# Substitutions in a minibinder against a short-chain alcohol dehydrogenase

The target is a short-chain alcohol dehydrogenase from Gammaproteobacteria.

Target sequence: MISKTPVSLITGASRGIGRAAALHLAKAGHELILIARDLTALEQVQMECQALGALVCIHAVDLTDRDAVTALFRQIHTALQDKALSHLVHCAGQMQDSLLAMTRLTDMDKLLALNVGATVQLCQLASKLMLRHKAGHLLLLSSKVAEAGSAGQAVYAATKGAVSALVKSLAKELGPSGIRVNAVAPGFIETDLTAHYNEDKKQQLIQNISLRRLGQAEEVAAAIRFLCSTDARYITGHILAVDGGFSL

Starting binder: MVKVTKDKTLEKDEKEAIKVFSKYLDKEWTKEEQDKILEEMKKFAEKKGYKVLRALKPNKNLVGVVIKDKKGRKVTFHIQKGGGIRFSVISA

Backbone model:
């Protein structure tokens, strides 16, 4: 079957892994729908993807606002007409460092709402668009800490464990409808979030990484691009670690 | 996906932009030259009746402006060194 131009919806698209995924999928010939909160940052990524030849639209949306997300997907449905949504690439999320004794439950509620609640709603709405075509792909971001744990990240690790569980359950549920469900689980990636670690802490992390370096957002995005390619058509229910061999 | 549709006015303005700005495709761009190119792009767009919303320098090889046409459509107008000059409609 000759594939049509894939349409990929990318959340968290204004920076980090999401931006890198947008650039990789633009190079791969995808049409793009980019979602993040920062409109100006989205406009820059849009322009970069357009310069690569992609058709790109953007939406500045708070993913914890369920009514706004519902309205967004009605707008996307109308804009797609008879086209299929090929991939949801859900890169939006937030990390949280807090010892258990110091964890504020209001901060926990916010993290759960974004990392778990918004993920469920996005999967629900995106799969509805995919079911009418009996084809699609949900690609989520888990984390290495979901399996390994990390002191001072208990609530964050729990939310990423929930994402991993969603992948396994939804792959079984949606596979008969031609919808694949996977995740990438990044290890330690050089981002603005890790820029505040002092050099001693970075060296400690690196000693536990087999490749003896932090990863780059572009390296995670390359794995995302592979999972979104036709070469990955028999891969579902999988959580792909992109972690340089990180272990403790 | 929002369809990117250019009418005859946008196509005419894009062709004229290509004529005016192609001289920058083969030049080295310093930061100062990117700023000069952006100012010329803003003036070009304003002369054609567009409203300039933002000027962007996403990387050393790419400059562009987000503009609004008379119909209220958002358009990106960019120059990619080594890649060309384009108007791209961002339809509602």

All structures and binding effects here, however plausible, are computed rather than measured.

## L10I

The binder's L10, in its first helix, makes no lasting contact with the target. Does L10I raise binding?

It does, by prediction. I10 also stays clear of the target, so contacts do not explain the gain. This mutant becomes the template, the best design so far, on which the next mutant is built and against which it is judged.

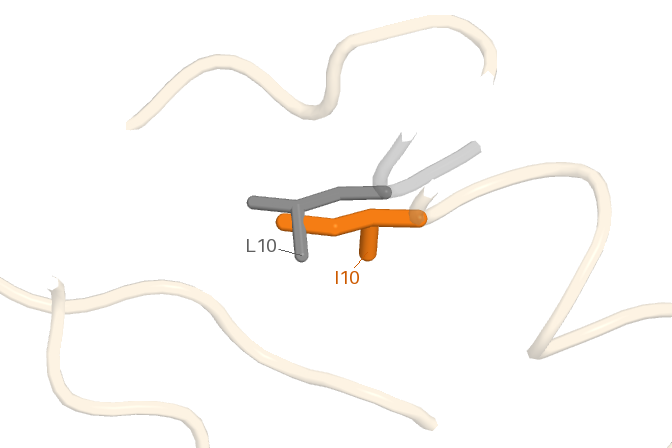
L10I, with the old side chain gray and the new one orange; target residues, blue in these close-ups, are too distant to appear. Only one of the repeated predictions is pictured each time, with dashes for its possible hydrogen bonds; the discussion ignores those that don't recur across predictions.

## L56E

L56, on the binder's first strand, lies against E43, Q44 and M47 of a target helix. Is L56E beneficial, detrimental or neutral?

It is predicted to be severely detrimental, and the complex can no longer be modelled with confidence. Glutamate probably removes a nonpolar partner for M47 while placing a negative charge beside E43. The template keeps L56.

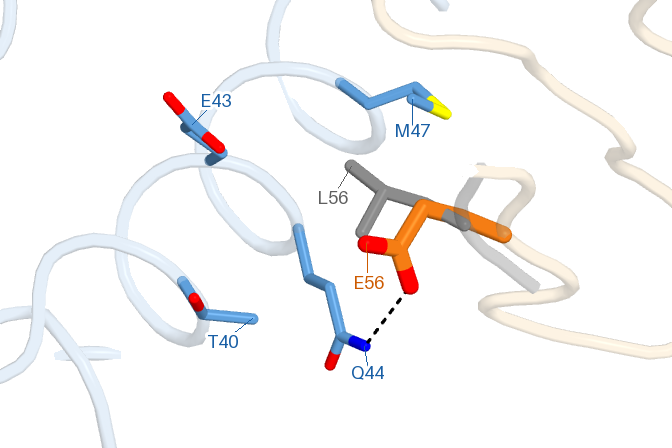
L56E beside target residues T40, E43, Q44 and M47.

## M1I/R54Y/T76Y

The binder's M1 touches target I33, L55 and C57 and forms a backbone hydrogen bond with A79. R54, on the first strand, meets target T40 and makes a salt bridge with E43. T76, on the third, touches M47 and hydrogen-bonds to Q50. Would you expect M1I/R54Y/T76Y to loosen the binder's hold?

Yes, the predicted hold loosens greatly, and no reliable binding arrangement emerges. Losing the salt bridge or crowding the helix with tyrosines could be responsible, but no single substitution can be blamed. None is kept.

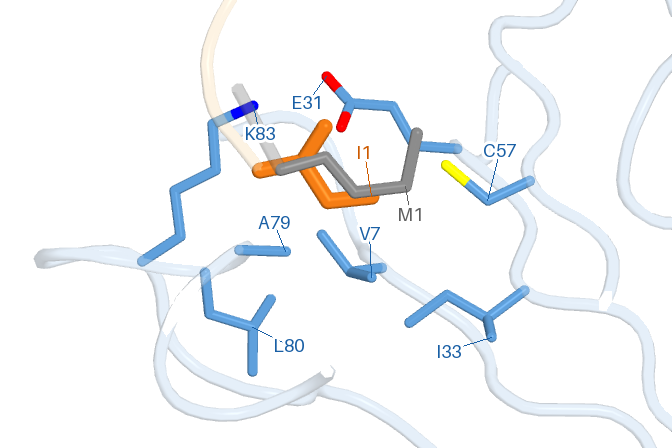
M1I, with the mutant laid onto the template's pose, near target V7, E31, I33, C57, A79, L80 and K83.

## H78F

H78, on the binder's third strand, rests against target M47, Q50 and A51. What does H78F do to binding?

It enhances predicted binding. F78 meets the same residues, and its nonpolar ring probably suits methionine and alanine better than histidine's polar one does. H78F joins the template.

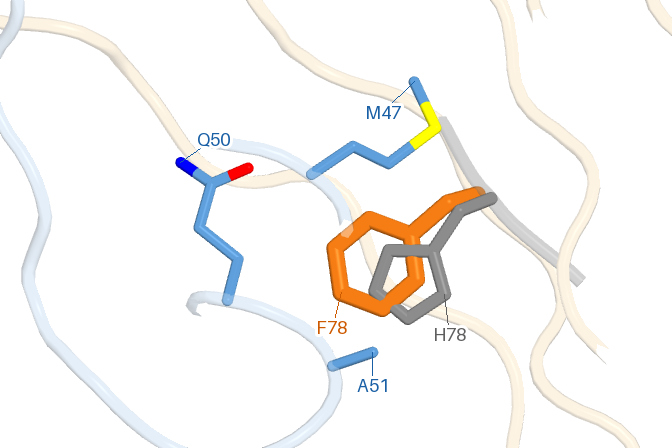
H78F against target M47, Q50 and A51.

## T76N

The binder's T76 touches target M47 and Q50 and hydrogen-bonds to the latter. Does the T76N mutant gain or lose affinity?

Neither; computed affinity is about the same. N76 preserves the M47 contact and the Q50 hydrogen bond, so one small polar residue seems to stand in for another. The binder's R86 gains a hydrogen bond to the Q50 backbone, without evident benefit. The template retains T76.

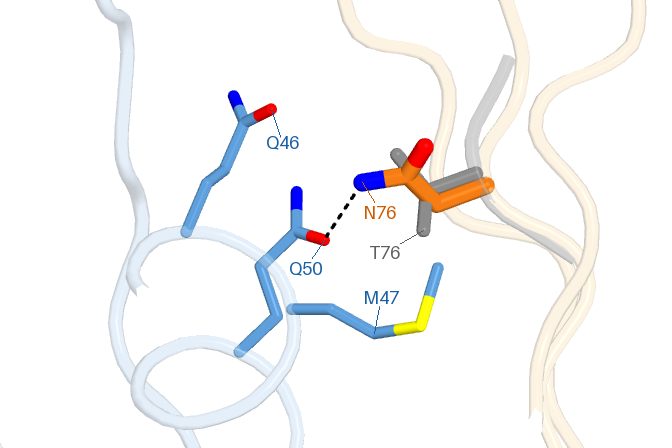
T76N near target Q46, M47 and Q50.

## V2F/G82E

Both are loop positions in the binder: V2 touches target Q81, while G82 has no persistent partner on the target. If the binder carried V2F/G82E, would binding get stronger?

Yes, it is expected to strengthen. F2 reaches target V7, E31, I33, L55, C57 and L80, although M1 gives up L32 and L55. E82 stays off the interface. An aromatic ring covering this mostly hydrophobic patch is a plausible cause, but neither substitution is tested alone. Both enter the template.

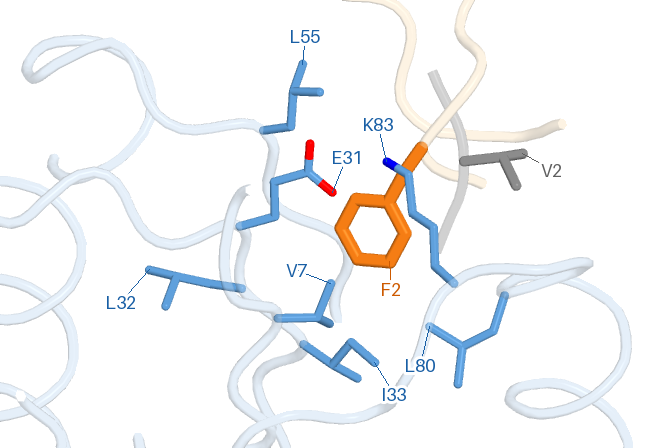
V2F among target V7, E31, L32, I33, L55, L80 and K83.

## K31D/T76N/I90T

K31, in the binder's second helix, does not engage the target. T76 touches target M47 and hydrogen-bonds to Q50, and I90, in a loop, leans on Q46. Does K31D/T76N/I90T raise binding?

It does in the prediction. N76 hydrogen-bonds to both Q46 and Q50 while still touching M47, T90 only grazes those glutamines, and D31 makes no regular contact. The added hydrogen bond may help, but T76N alone was neutral on an earlier template, so the credit stays with the combination. All three carry forward.

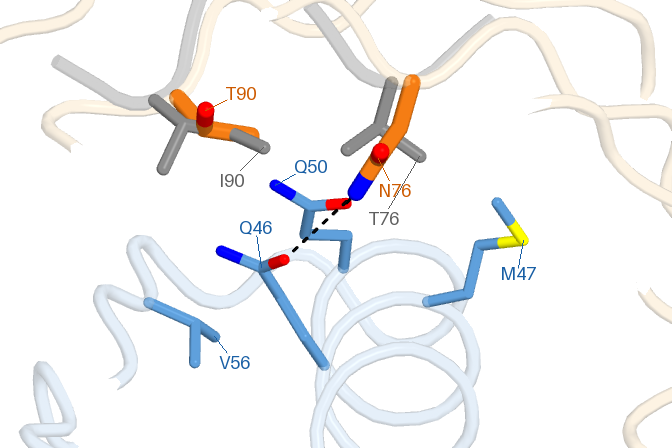
T76N and I90T near target Q46, M47, Q50 and V56.

## V66R

V66, on the binder's second strand, sits against target E43. Is V66R beneficial, detrimental or neutral?

It is strongly detrimental to modelled binding. R66 forms a salt bridge with E43 and a hydrogen bond to Q46, but the binder's K74 loses its own salt bridge to E43. The arginine may simply displace an existing partner while crowding a site that fits valine. New polar contacts need not add up to a gain, and V66 stays.

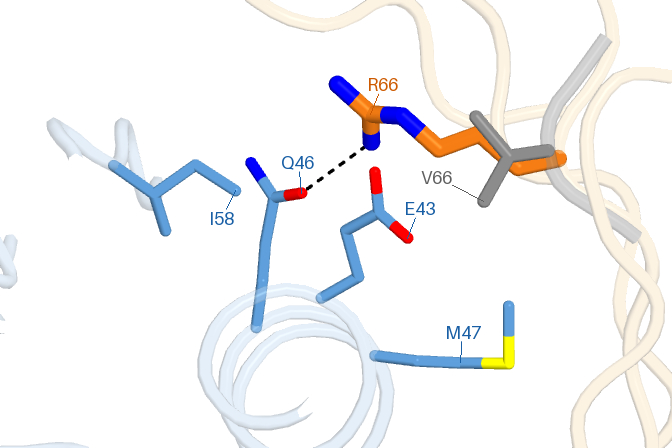
V66R near target E43, Q46, M47 and I58.

## N76F

The binder's N76 hydrogen-bonds to target Q46 and Q50 and touches M47. Would you expect N76F to loosen the hold?

Yes, the computed hold loosens. F76 lies against E43, Q46 and M47, but its ring cannot replace the hydrogen bonds, which is the likely cost. A new hydrogen bond from the binder's S88 to Q50 apparently fails to compensate. The template keeps N76.

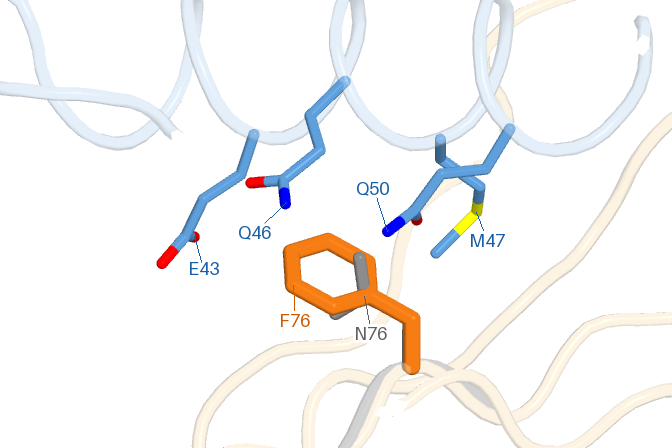
N76F beside target E43, Q46, M47 and Q50.

## S88T/S91D

S88, on the binder's fourth strand, just brushes target Q50, and S91, in a loop, has no stable target contact. What does S88T/S91D do to binding?

It leaves predicted binding essentially unchanged. T88 makes fuller contact with Q50, D91 stays off the target, and M1 loses its backbone hydrogen bond to target A79. The effects may be small or may cancel. Neither substitution is adopted.

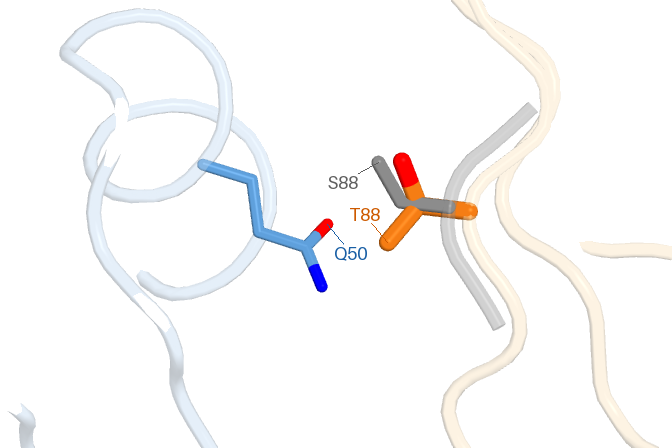
S88T beside target Q50.

## M41I

M41, in the binder's second helix, lies outside the interface. Does the M41I mutant gain or lose affinity?

Neither; expected affinity hardly moves. I41 does not engage the target either, and the loss of a hydrogen bond between the binder's R86 and the backbone of target A51 seems to matter little. The template is unchanged.

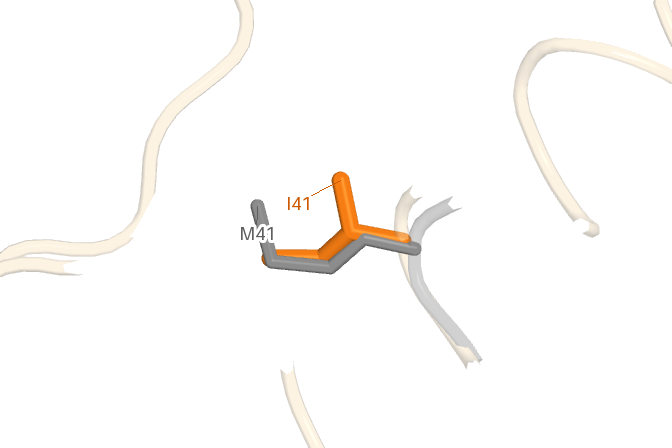
M41I, with no target residue close enough to be drawn.

## P58I

P58, in the loop after the binder's first strand, nestles against target Q44, M47 and E48. If the binder carried P58I, would binding get stronger?

No, it is predicted to weaken sharply. I58 touches the same residues, but the binder's N59 loses its hydrogen bond to E48 and L62 loses contact with M47. Proline's compact, rigid ring probably shapes the loop so that these neighbors reach the target. P58 remains.

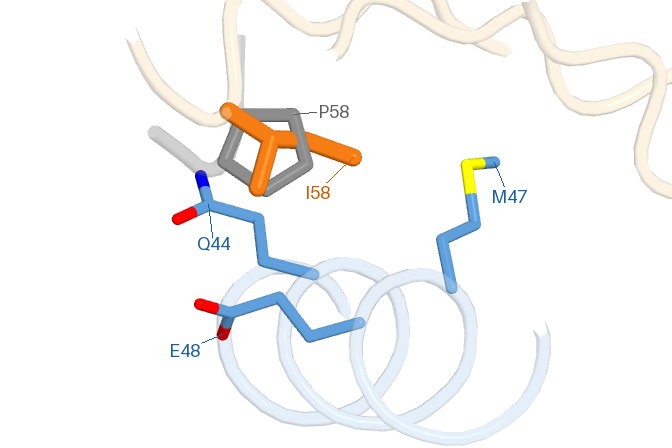
P58I against target Q44, M47 and E48.

## S88V

The binder's S88 makes only glancing contact with target Q50. Does S88V raise binding?

It does, as modelled. V88 settles against Q50, and the gain comes despite lost contacts between binder M1 and target A79, F2 and L32, and R86 and A51. Valine favors strands and may cover the nonpolar stem of Q50 well. Similarly shaped threonine brought no gain, perhaps because of its hydroxyl or the accompanying S91D. S88V joins the template.

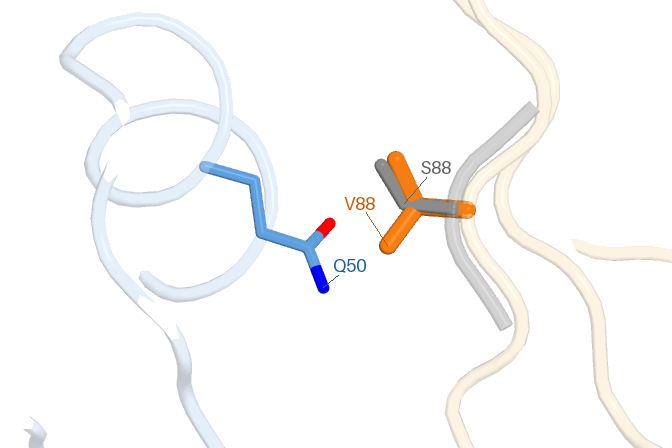
S88V beside target Q50.

## N76I

In the template, N76 still hydrogen-bonds to target Q46 and Q50 next to M47. Is N76I beneficial, detrimental or neutral?

The prediction is detrimental. I76 touches M47 and Q50 but offers no side-chain hydrogen bonds. Together with N76F, this suggests that the position needs a polar group for the glutamines, as both threonine and asparagine provide. N76 is retained.

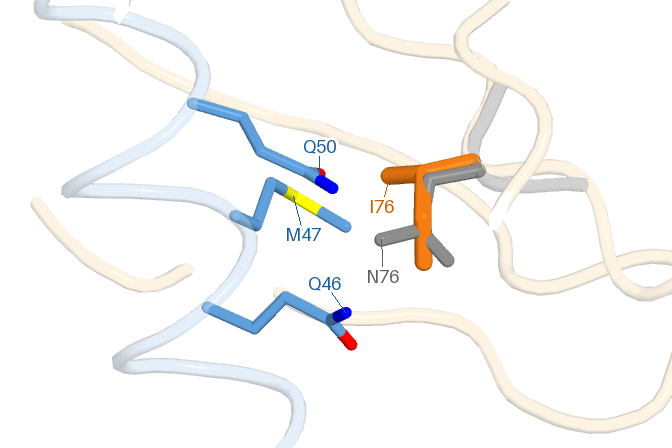
N76I near target Q46, M47 and Q50.

## P58L

The binder's P58 again lies against target Q44, M47 and E48. Would you expect P58L to loosen the hold?

Yes, the modelled hold is far looser. L58 keeps those partners, and the binder's F2 regains target L32, but N59 again loses E48 and L62 loses M47. The same losses with two hydrophobic replacements support the idea that proline's shape organizes this loop. The template keeps it.

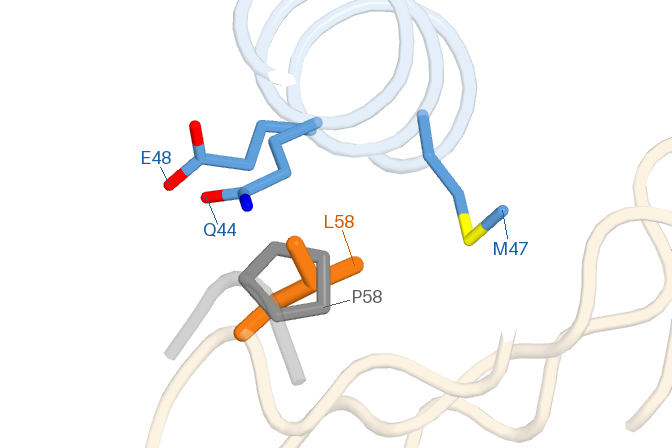
P58L against target Q44, M47 and E48.

## I67M/G83R

Neither I67, on the binder's second strand, nor G83, on its fourth, maintains contact with the target. What does I67M/G83R do to binding?

It leaves computed binding about where it was. M67 and R83 find no lasting target partners either, which fits the flat result. Neither is kept.

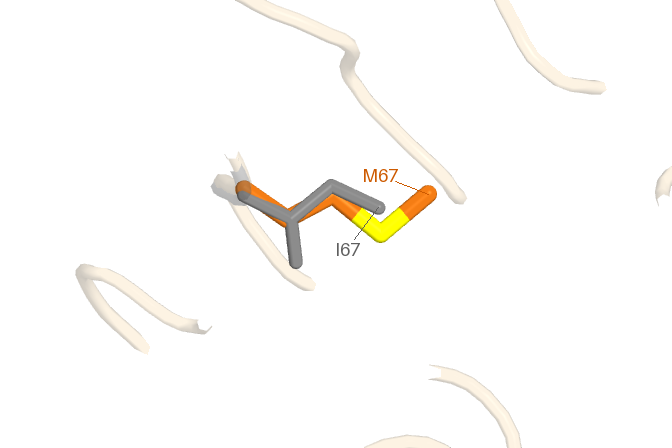
I67M, with no target residue near enough to appear.

## What the target wants from a binder

The best design carries V2F/L10I/K31D/T76N/H78F/G82E/S88V/I90T. It is predicted to bind far better than the starting binder, with a confidently modelled interface.

Final binder: MFKVTKDKTIEKDEKEAIKVFSKYLDKEWTDEEQDKILEEMKKFAEKKGYKVLRALKPNKNLVGVVIKDKKGRKVNFFIQKEGGIRFVVTSA

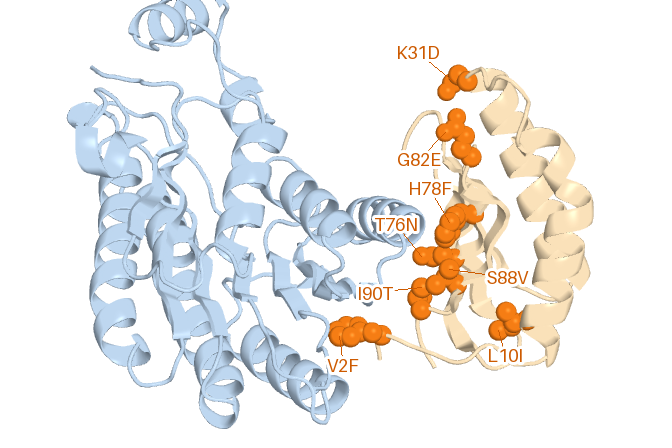
The final complex, with the target pale blue, the binder pale orange and side chains that differ from the start as orange spheres.

The predictions favor a binder that covers the target helix from T40 to A51, with nonpolar side chains around M47. Binder L56, P58, L62 and F78 supply these, and V88 lies against Q50. At a second patch, binder M1 and F2 cover target I33 and C57, though F2's benefit is seen only together with G82E.

Around this core, the predictions favor matched polar partners: binder R54 and K74 for target E43, N59 for E48, and a small hydrogen-bonding residue at 76 for Q50, with asparagine also reaching Q46. Binder R86 adds a hydrogen bond to the Q50 backbone.

They disfavor a negative charge at binder position 56, arginine in place of the compact V66, nonpolar side chains at 76, and larger aliphatic residues in place of P58.